# Side-chain swaps in a nanobody against a peroxiredoxin

The target was the thioredoxin-dependent peroxiredoxin of a Deltaproteobacteria bacterium.

Target sequence: MTLLVAALSFFTGCAEPTPKDSGPATDDTASDTAADTATDTATDTAAPKLIGTPPEAAIDAPEFAAQNRDGAARARGNLLGQPTVMWFFPSADTPGCTIEGCGYRELQSHFDALGVQIVGVGFNPPEDMQAWAVDQSFTYELWTDTDRTLAMTYGAAKRVDQPSPSRITMLLDAEGRLLLEYVGAIDTGTHPGDVLADCEALFGR

Starting nanobody, numbered sequentially along the chain: QVQLVESGGGLVQVGGSLRLSCVVSGSTSNLYLLGWYRQAPGKRREMVADIYSDGSTNYAGSVKGRFTISRDNAKKTSYLQMNNVKPEDTGVYYCRLLSSEVYWGQGTQVTVSS

The two are predicted to dock like this:
């Protein structure tokens, strides 16, 4: 008796984000790291427009206590040595946060090519971050802001007892200084591409 | 429209000194971060030094202790003082401004001769 069990393919992980006005920017940055060509043009002739905004005053990364999704401790030193995209998200495993996180996953190799690390920050415990990362095949860092210092410093929370952070993003330089903030309304489908475009303007050749 | 104009480049002997200037002209929302970058032939452009609006600075490891960045906000100018120059400091030096946009100067050549 030969029993052939057909393996059902399970679709897991990220859905493609819905395009927006900035949709073609994702194609530019994803298709050939031909950001070289676009960056060369922008560098030679025109100032690129940024989507993020420089802060009014310089802000250093604080001393903080956080945990990665595997439970390992994270502190200020983990923000040094390379630029960081620090994206705050209200809650793991929700549709909006998952769209945004999948955008970063899709673009991760482009951030890596610029030497930029991606760090998601939320209030979910590490086990929830890990379950979410497994479900969505995220390989970048997902931190629990254990003492709320990151959220309070960057304005993702206004009170220590706030139940979830606001959806904002901070771009830090390799010394932990704030370069750009993204604190207005964020379109989760286009935002990771917008951040990548700004990183190309700042760190590209 | 904002323009960045570098000056002060040229030929300098190994161990010598050179001062670069970058004047920002035009209207911009703020002069948050002024910086100097350099590019040698066949290499990617690299950060040399940055200075924030509050005067705090960053330096590439290869220039720490030898180069000093400063700014004069009244003149909308940044300066790069290059001391004890080495052959590897040869390249085109670009001024950069981070404001609501990223602005680059056209570059000034620095050549370190032995």
């Amino acid at each position: 008796m030969t029993l052939l069990v057909a393996a059902l393919s399970f679709f897991t992980g990220c859905a493609e984000p819905t395009p927006k006005d900035s949709g073609p920017a994702t194609d530019d940055t994803a298709s050939d790291t031909a950001a070289d060509t676009a960056t060369d043009t922008a560098t030679d002739t025109a100032a690129p427009k940024l989507i993020g905004t420089p802060p009014e005053a310089a802000i250093d990364a604080p001393e903080f206590a956080a945990q990665n999704r595997d439970g390992a401790a994270r502190a200020r030193g983990n923000l040094l040595g390379q630029p960081t995209v620090m994206w705050f998200f209200p809650s793991a495993d929700t549709p909006g946060c998952t769209i945004e996180g999948c955008g970063y996953r899709e673009l991760q190799s482009h951030f890596d090519a610029l030497g930029v690390q991606i760090v998601g920050v939320g209030f979910n415990p590490p086990e929830d971050m890990q379950a979410w990362a497994v479900d969505q095949s995220f390989t970048y860092e997902l931190w629990t802001d254990t003492d709320r210092t990151l959220a309070m410093t960057y304005g993702a929370a206004k009170r220590v007892d706030q139940p979830s952070p606001s959806r904002i993003t901070m771009l830090l330089d390799a010394e932990g200084r704030l370069l750009l903030e993204y604190v207005g309304a964020i379109d989760t489908g286009t935002h990771p591409g917008d951040v990548l475009a700004d990183c190309e303007a700042l760190f590209g050749r | 429209q904002v323009q960045l104009v570098e000056s002060g480049g040229g030929l300098v002997q190994v161990g010598g000194s050179l001062r670069l200037s970058c004047v920002v002209s035009g209207s911009t929302s703020n002069l948050y971060l002024l910086g100097w970058y350099r590019q040698a032939p066949g290499k990617r452009r690299e950060m040399v030094a940055d200075i924030y609006s509050d005067g705090s600075t960053n330096y590439a490891g290869s220039v720490k202790g030898r180069f000093t960045i400063s700014r004069d906000n009244a003149k909308k100018t940044s300066y790069l003082q290059m001391n004890n120059v080495k052959p590897e400091d040869t390249g085109v030096y670009y001024c950069r401004l981070l404001s609501s946009e990223v602005y680059w100067g056209q570059g000034t050549q620095v050549t370190v001769s032995s």

All structures and outcomes came from computation, and none was measured in an experiment.

## Trial 1: Tyr32 to Phe

Swapping Tyr32 to Phe in the nanobody's CDR1 was expected to reduce affinity, so the starting design remained the reference, the best design so far. The tyrosine had rested against target Pro54, Pro55, Ala57 and Ala58 and hydrogen-bonded to the backbone of target Leu178. Phenylalanine, lacking the hydroxyl, kept only the prolines, and binder Leu98 and Glu101 also lost contacts. The hydroxyl probably anchored the ring.

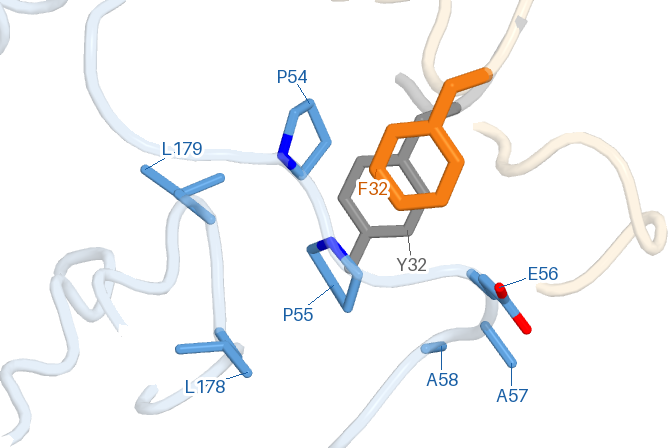
Tyr32 to Phe, with the old side chain in gray, the new one in orange, and target residues including Pro54, Pro55 and Leu178 in blue. Dashes in these pictures mark polar contacts in a single prediction; only those that persist from model to model count as bonds in the text.

## Trial 2: Tyr52 to Phe

In CDR2, Tyr52 to Phe was expected to enhance affinity, and this variant became the reference. The ring gave up a hydrogen bond to target Asp173, stayed against target Ala58 and Arg177, and gained contact with target Leu179. Here the added nonpolar packing apparently outweighed the polar bond.

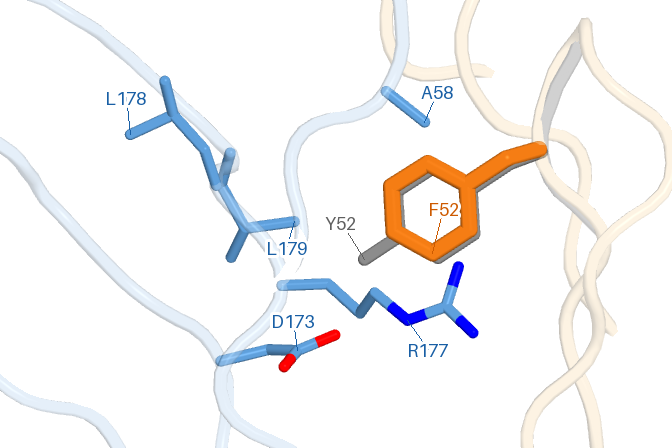
Tyr52 to Phe beside target Ala58, Asp173, Arg177 and Leu179.

## Trial 3: Ser99 to Trp

A large reduction in affinity was expected from Ser99 to Trp in CDR3, and the swap was dropped. Serine had only grazed target Leu50 and Pro54, and tryptophan merely brushed Pro54. The big ring thus added no real packing, although the contacts did not explain so heavy a penalty.

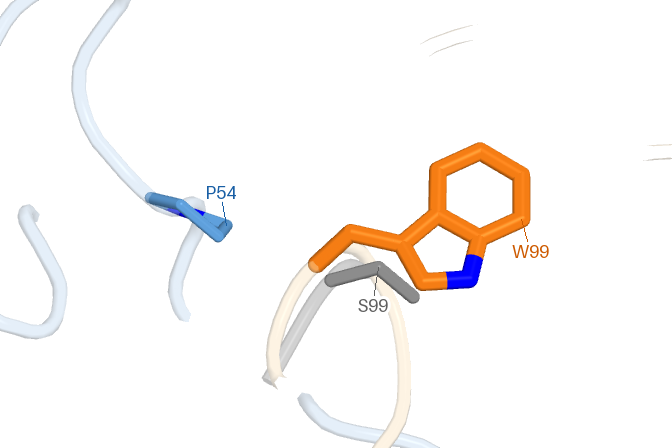
Ser99 to Trp near target Pro54.

## Trial 4: Asp54 to Leu

The CDR2 swap Asp54 to Leu was expected to reduce affinity sharply, leaving the reference unchanged. Aspartate had made only marginal contact with target Ala58, yet the leucine variant could not be placed reliably on the target. The position may have needed a polar or charged group, but that faint contact offered no explanation.

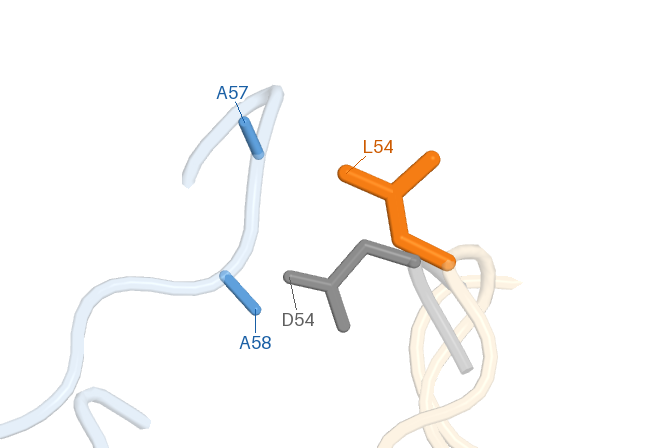
Asp54 to Leu with target Ala57 and Ala58.

## Trial 5: Tyr32 to Trp

Changing Tyr32 to Trp was expected to reduce affinity greatly, and tyrosine stayed. The indole spread along the target from Pro54 to Ala58 but lacked the hydrogen bond to the Leu178 backbone. Binder Phe52 also left target Leu179, while binder Ser56 and Asn58 lost their respective hydrogen bonds to target Arg177 and Asp173. A broader ring seemed a poor exchange for these specific interactions.

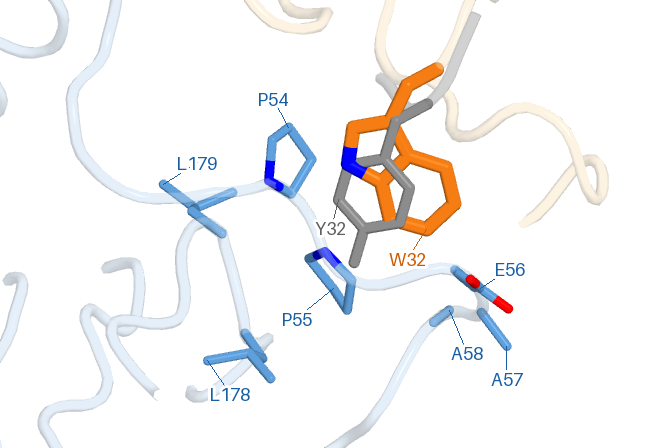
Tyr32 to Trp alongside target Pro54 through Ala58 and Leu178.

## Trial 6: Leu98 to Glu

With Leu98 to Glu in CDR3, affinity was expected to fall steeply, and the variant was discarded. Leucine had nestled among target Pro54, Leu179 and Leu202, whereas glutamate yielded no trustworthy model of the complex. Burying a carboxylate in this nonpolar patch would probably strip away its water without supplying a compensating partner.

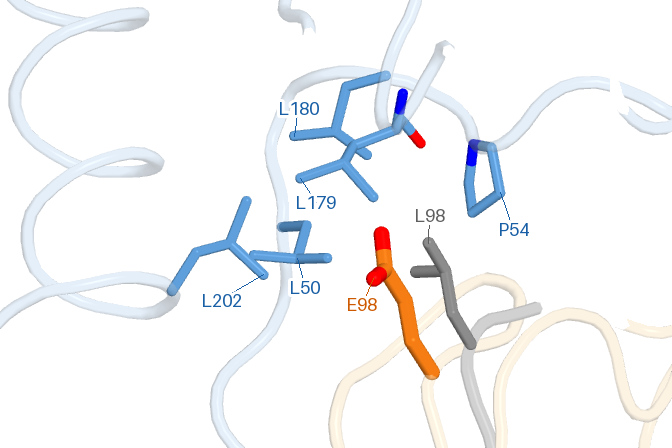
Leu98 to Glu among target Leu50, Pro54, Leu179 and Leu202.

## Trial 7: Asn58 to Trp

Asn58 to Trp in CDR2 was expected to reduce affinity severely and was not kept. Asparagine had hydrogen-bonded to target Asp173 and lain against target Glu175. Tryptophan bonded to Glu175 instead and packed against both it and target Arg177, while binder Ser100 gained a backbone hydrogen bond with target Leu50. However, binder Phe52 lost target Leu179 and binder Ser56 lost its bond to Arg177, suggesting that the bulky ring disturbed its neighbors.

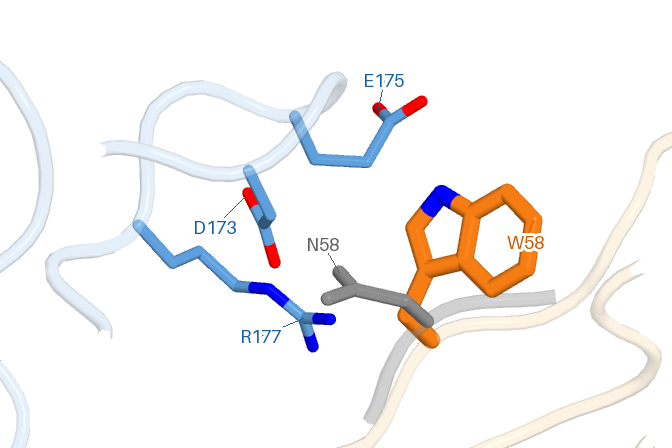
Asn58 to Trp with target Asp173, Glu175 and Arg177.

## Trial 8: Tyr32 to Ile and Ser100 to Ile

Together, Tyr32 to Ile in CDR1 and Ser100 to Ile in CDR3 were expected to reduce affinity greatly, so neither was retained. No dependable binding arrangement emerged. Ser100 had only skimmed target Leu50 and Pro54, whereas Tyr32 had supplied ring packing and the bond to target Leu178. Earlier trials made the missing tyrosine a plausible cause, but this one could not separate the two swaps.

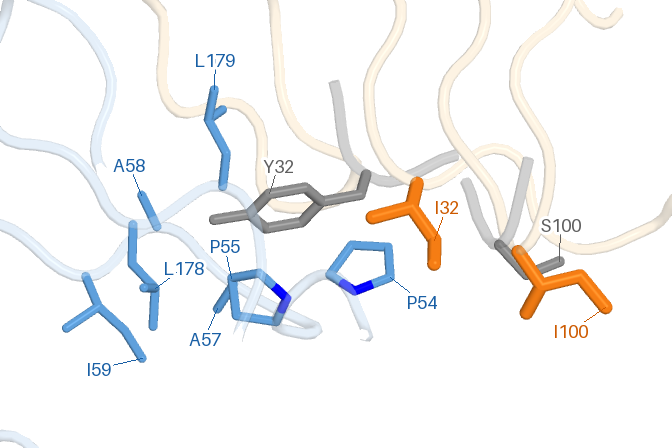
The Tyr32 to Ile and Ser100 to Ile variant, with target Pro54, Pro55, Ala58 and Leu178.

## Trial 9: Ser56 to Tyr

Enhanced affinity was expected from Ser56 to Tyr in CDR2, which joined Phe52 in the reference. Serine's hydrogen bond to target Arg177 gave way to packing against the same residue. An aromatic ring can cover much of an arginine side chain, which may explain why the design improved even though binder Asn58 lost its hydrogen bond to target Asp173.

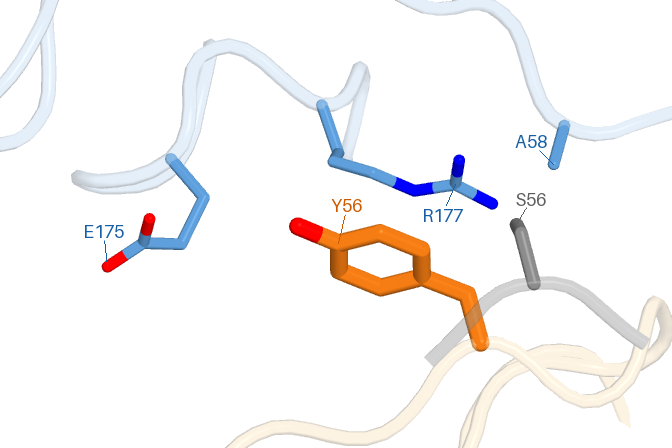
Ser56 to Tyr near target Ala58, Glu175 and Arg177.

## Trial 10: Asp54 to Asn

The swap Asp54 to Asn was expected to reduce affinity, and aspartate was retained. In this reference it lay against target Ala58 and formed a salt bridge with target Arg177, while the neutral amide hardly reached Ala58. Gains elsewhere, including a restored bond from binder Asn58 to target Asp173, did not compensate. Since leucine had also fared poorly, the negative charge probably mattered.

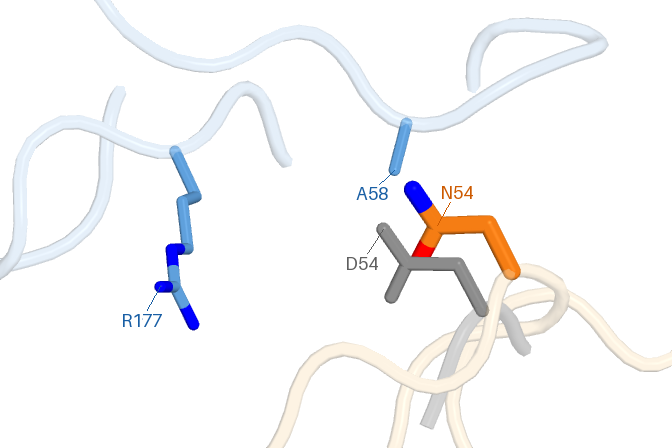
Asp54 to Asn with target Ala58 and Arg177.

## Trial 11: Tyr32 to Phe

Repeated on the reference carrying Phe52 and Tyr56, Tyr32 to Phe was expected to reduce affinity sharply and was again set aside. Phenylalanine preserved the packing with target Pro54, Pro55 and Ala58 and even added Leu179. Only the hydrogen bond to the target's Leu178 backbone disappeared, which strengthened the inference that the hydroxyl itself was important.

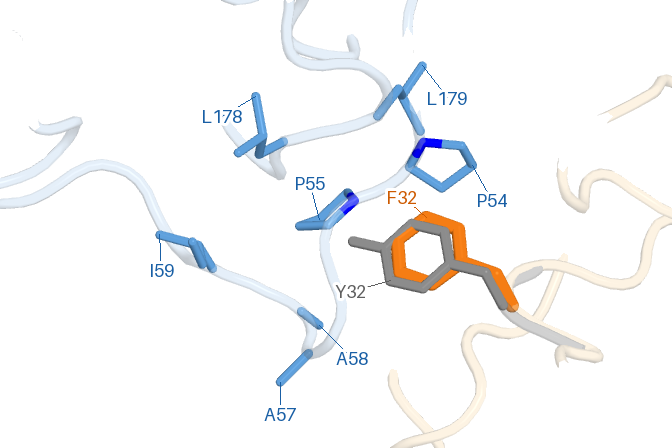
Tyr32 to Phe among target Pro54, Pro55, Ala58, Leu178 and Leu179.

## Trial 12: Asn58 to Phe

Reduced affinity was expected for Asn58 to Phe, so the reference stood. By now the asparagine made only glancing contact with target Asp173 and Glu175, and phenylalanine settled against Glu175. No hydrogen bond was lost. Taken with the tryptophan result, this suggested that large hydrophobic rings were ill suited to this acidic part of the target.

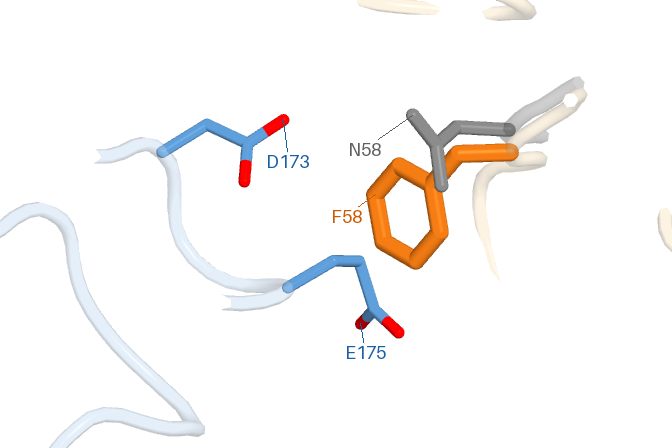
Asn58 to Phe beside target Asp173 and Glu175.

## Trial 13: Glu101 to Phe

Glu101 to Phe in CDR3 was expected to leave affinity essentially unchanged, and the reference kept its glutamate. That residue had touched target Ala47, while phenylalanine extended across Ala47, Pro48 and Lys49. Covering more of this target loop brought no evident benefit, perhaps because the ring remained partly exposed to water.

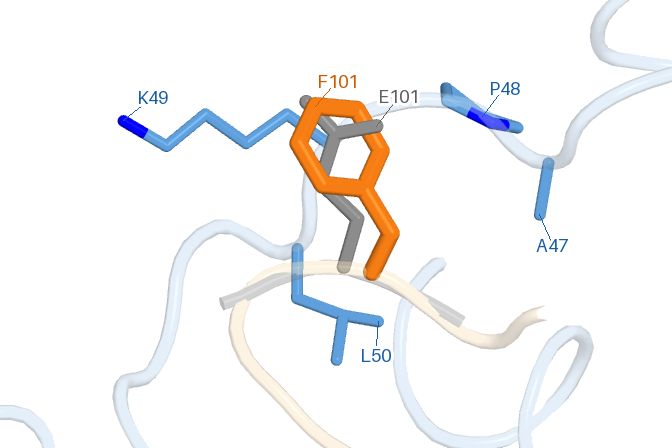
Glu101 to Phe along target Ala47, Pro48, Lys49 and Leu50.

## Trial 14: Phe52 to Arg and Val102 to Leu

The pairing of Phe52 to Arg in CDR2 with Val102 to Leu in CDR3 was expected to enhance affinity, and both entered the reference. Phenylalanine had contacted target Arg177 and Leu179. Arginine lay against target Ala58 and Arg177 and made a salt bridge with target Asp60. This brought two positive charges together, possibly eased by binder Asp50, which replaced binder Asp54 as the salt-bridge partner of Arg177.

At binder position 102, valine had reached only target Leu50, whereas the longer leucine also met Ala201 and Leu202 in a target helix. Nearby, binder Glu101 gained a hydrogen bond to the Leu50 backbone, and both it and binder Tyr103 left target Ala47. Either swap, or both, could have produced the gain.

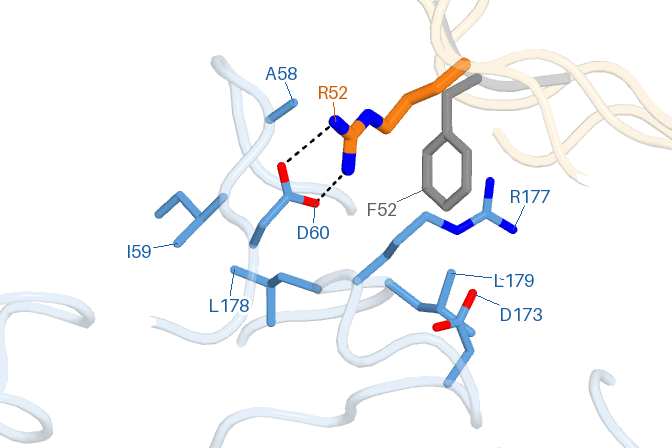
Phe52 to Arg with target Ala58, Asp60, Arg177 and Leu179.

## Trial 15: Arg96 to Leu

Affinity was expected to be much reduced by Arg96 to Leu in CDR3, and arginine stayed. It had hydrogen-bonded to the backbone of target Leu202, whereas leucine found no consistent partner. The nanobody shifted on the target, and binder Glu101 lost its bond to target Leu50. The long hydrogen-bond donor seemed to help set the orientation of the whole binder.

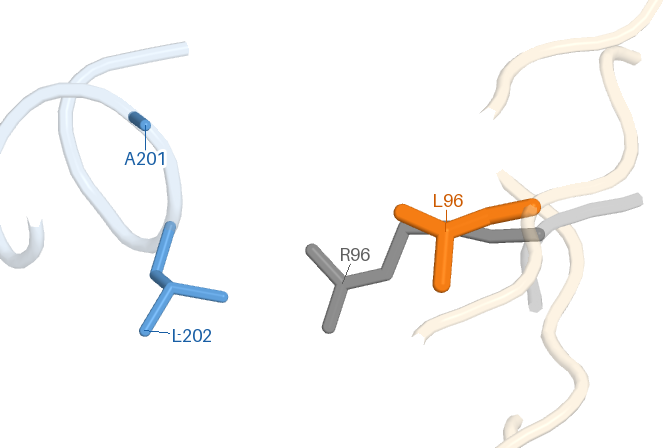
Arg96 to Leu near target Ala201 and Leu202.

## Trial 16: Tyr32 to Ile and Arg52 to Val

Combining Tyr32 to Ile with Arg52 to Val was expected to reduce affinity severely, and the pair was rejected. The variant had no reliable modelled position on the target. Neither branched, nonpolar side chain could replace the hydrogen bond to target Leu178 or the salt bridge to target Asp60, though the share of each swap remained unknown.

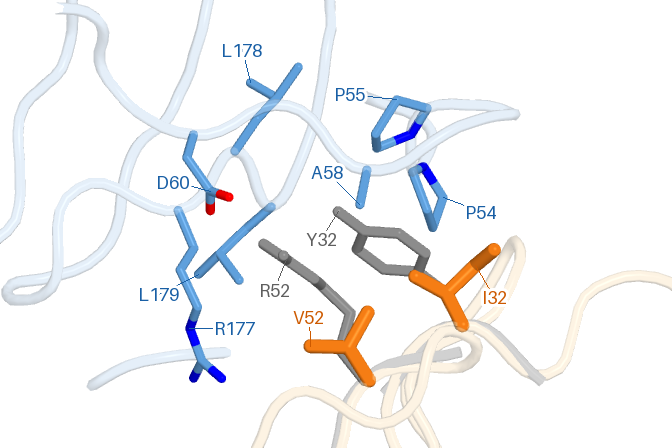
Tyr32 to Ile and Arg52 to Val, laid onto the reference's pose, with target Pro54, Asp60, Arg177 and Leu178.

## The final design and what the target wants

The best design came from trial 14 and differed from the start by Tyr52 to Arg (by way of Phe), Ser56 to Tyr and Val102 to Leu. Its interface was modelled with confidence, and its affinity was expected to be greatly enhanced over that of the starting nanobody.

Final sequence: QVQLVESGGGLVQVGGSLRLSCVVSGSTSNLYLLGWYRQAPGKRREMVADIRSDGYTNYAGSVKGRFTISRDNAKKTSYLQMNNVKPEDTGVYYCRLLSSELYWGQGTQVTVSS

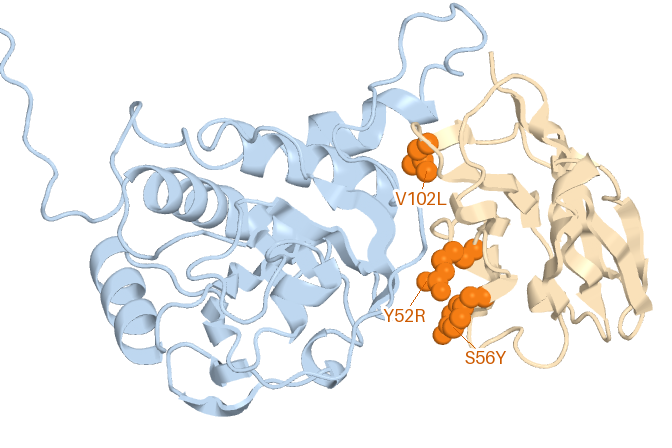
The whole final complex, with the target in pale blue, the binder in pale orange and the side chains that differ from the start as orange spheres.

The predictions favored keeping three binder anchors. Tyr32 provided a ring for target Pro54 and Pro55 and a hydroxyl for the Leu178 backbone. Arg96 reached the backbone of target Leu202, and Leu98 filled the nonpolar patch formed by target Pro54, Leu179 and Leu202.

Around target Arg177, they favored an aromatic tyrosine at binder position 56, an acidic residue at 54 and the small, polar asparagine at 58. Binder Arg52, facing target Asp60, and Leu102, facing target Leu50 and the helix, were supported only as a pair. Binder position 101 tolerated either glutamate or phenylalanine.

The predictions disfavored removing either anchoring bond to the target backbone, putting a negative charge at binder position 98, neutralizing 54, or adding bulky rings at 58 or 99. Extra packing alone was a poor guide, and at position 32 it never made up for the lost hydrogen bond.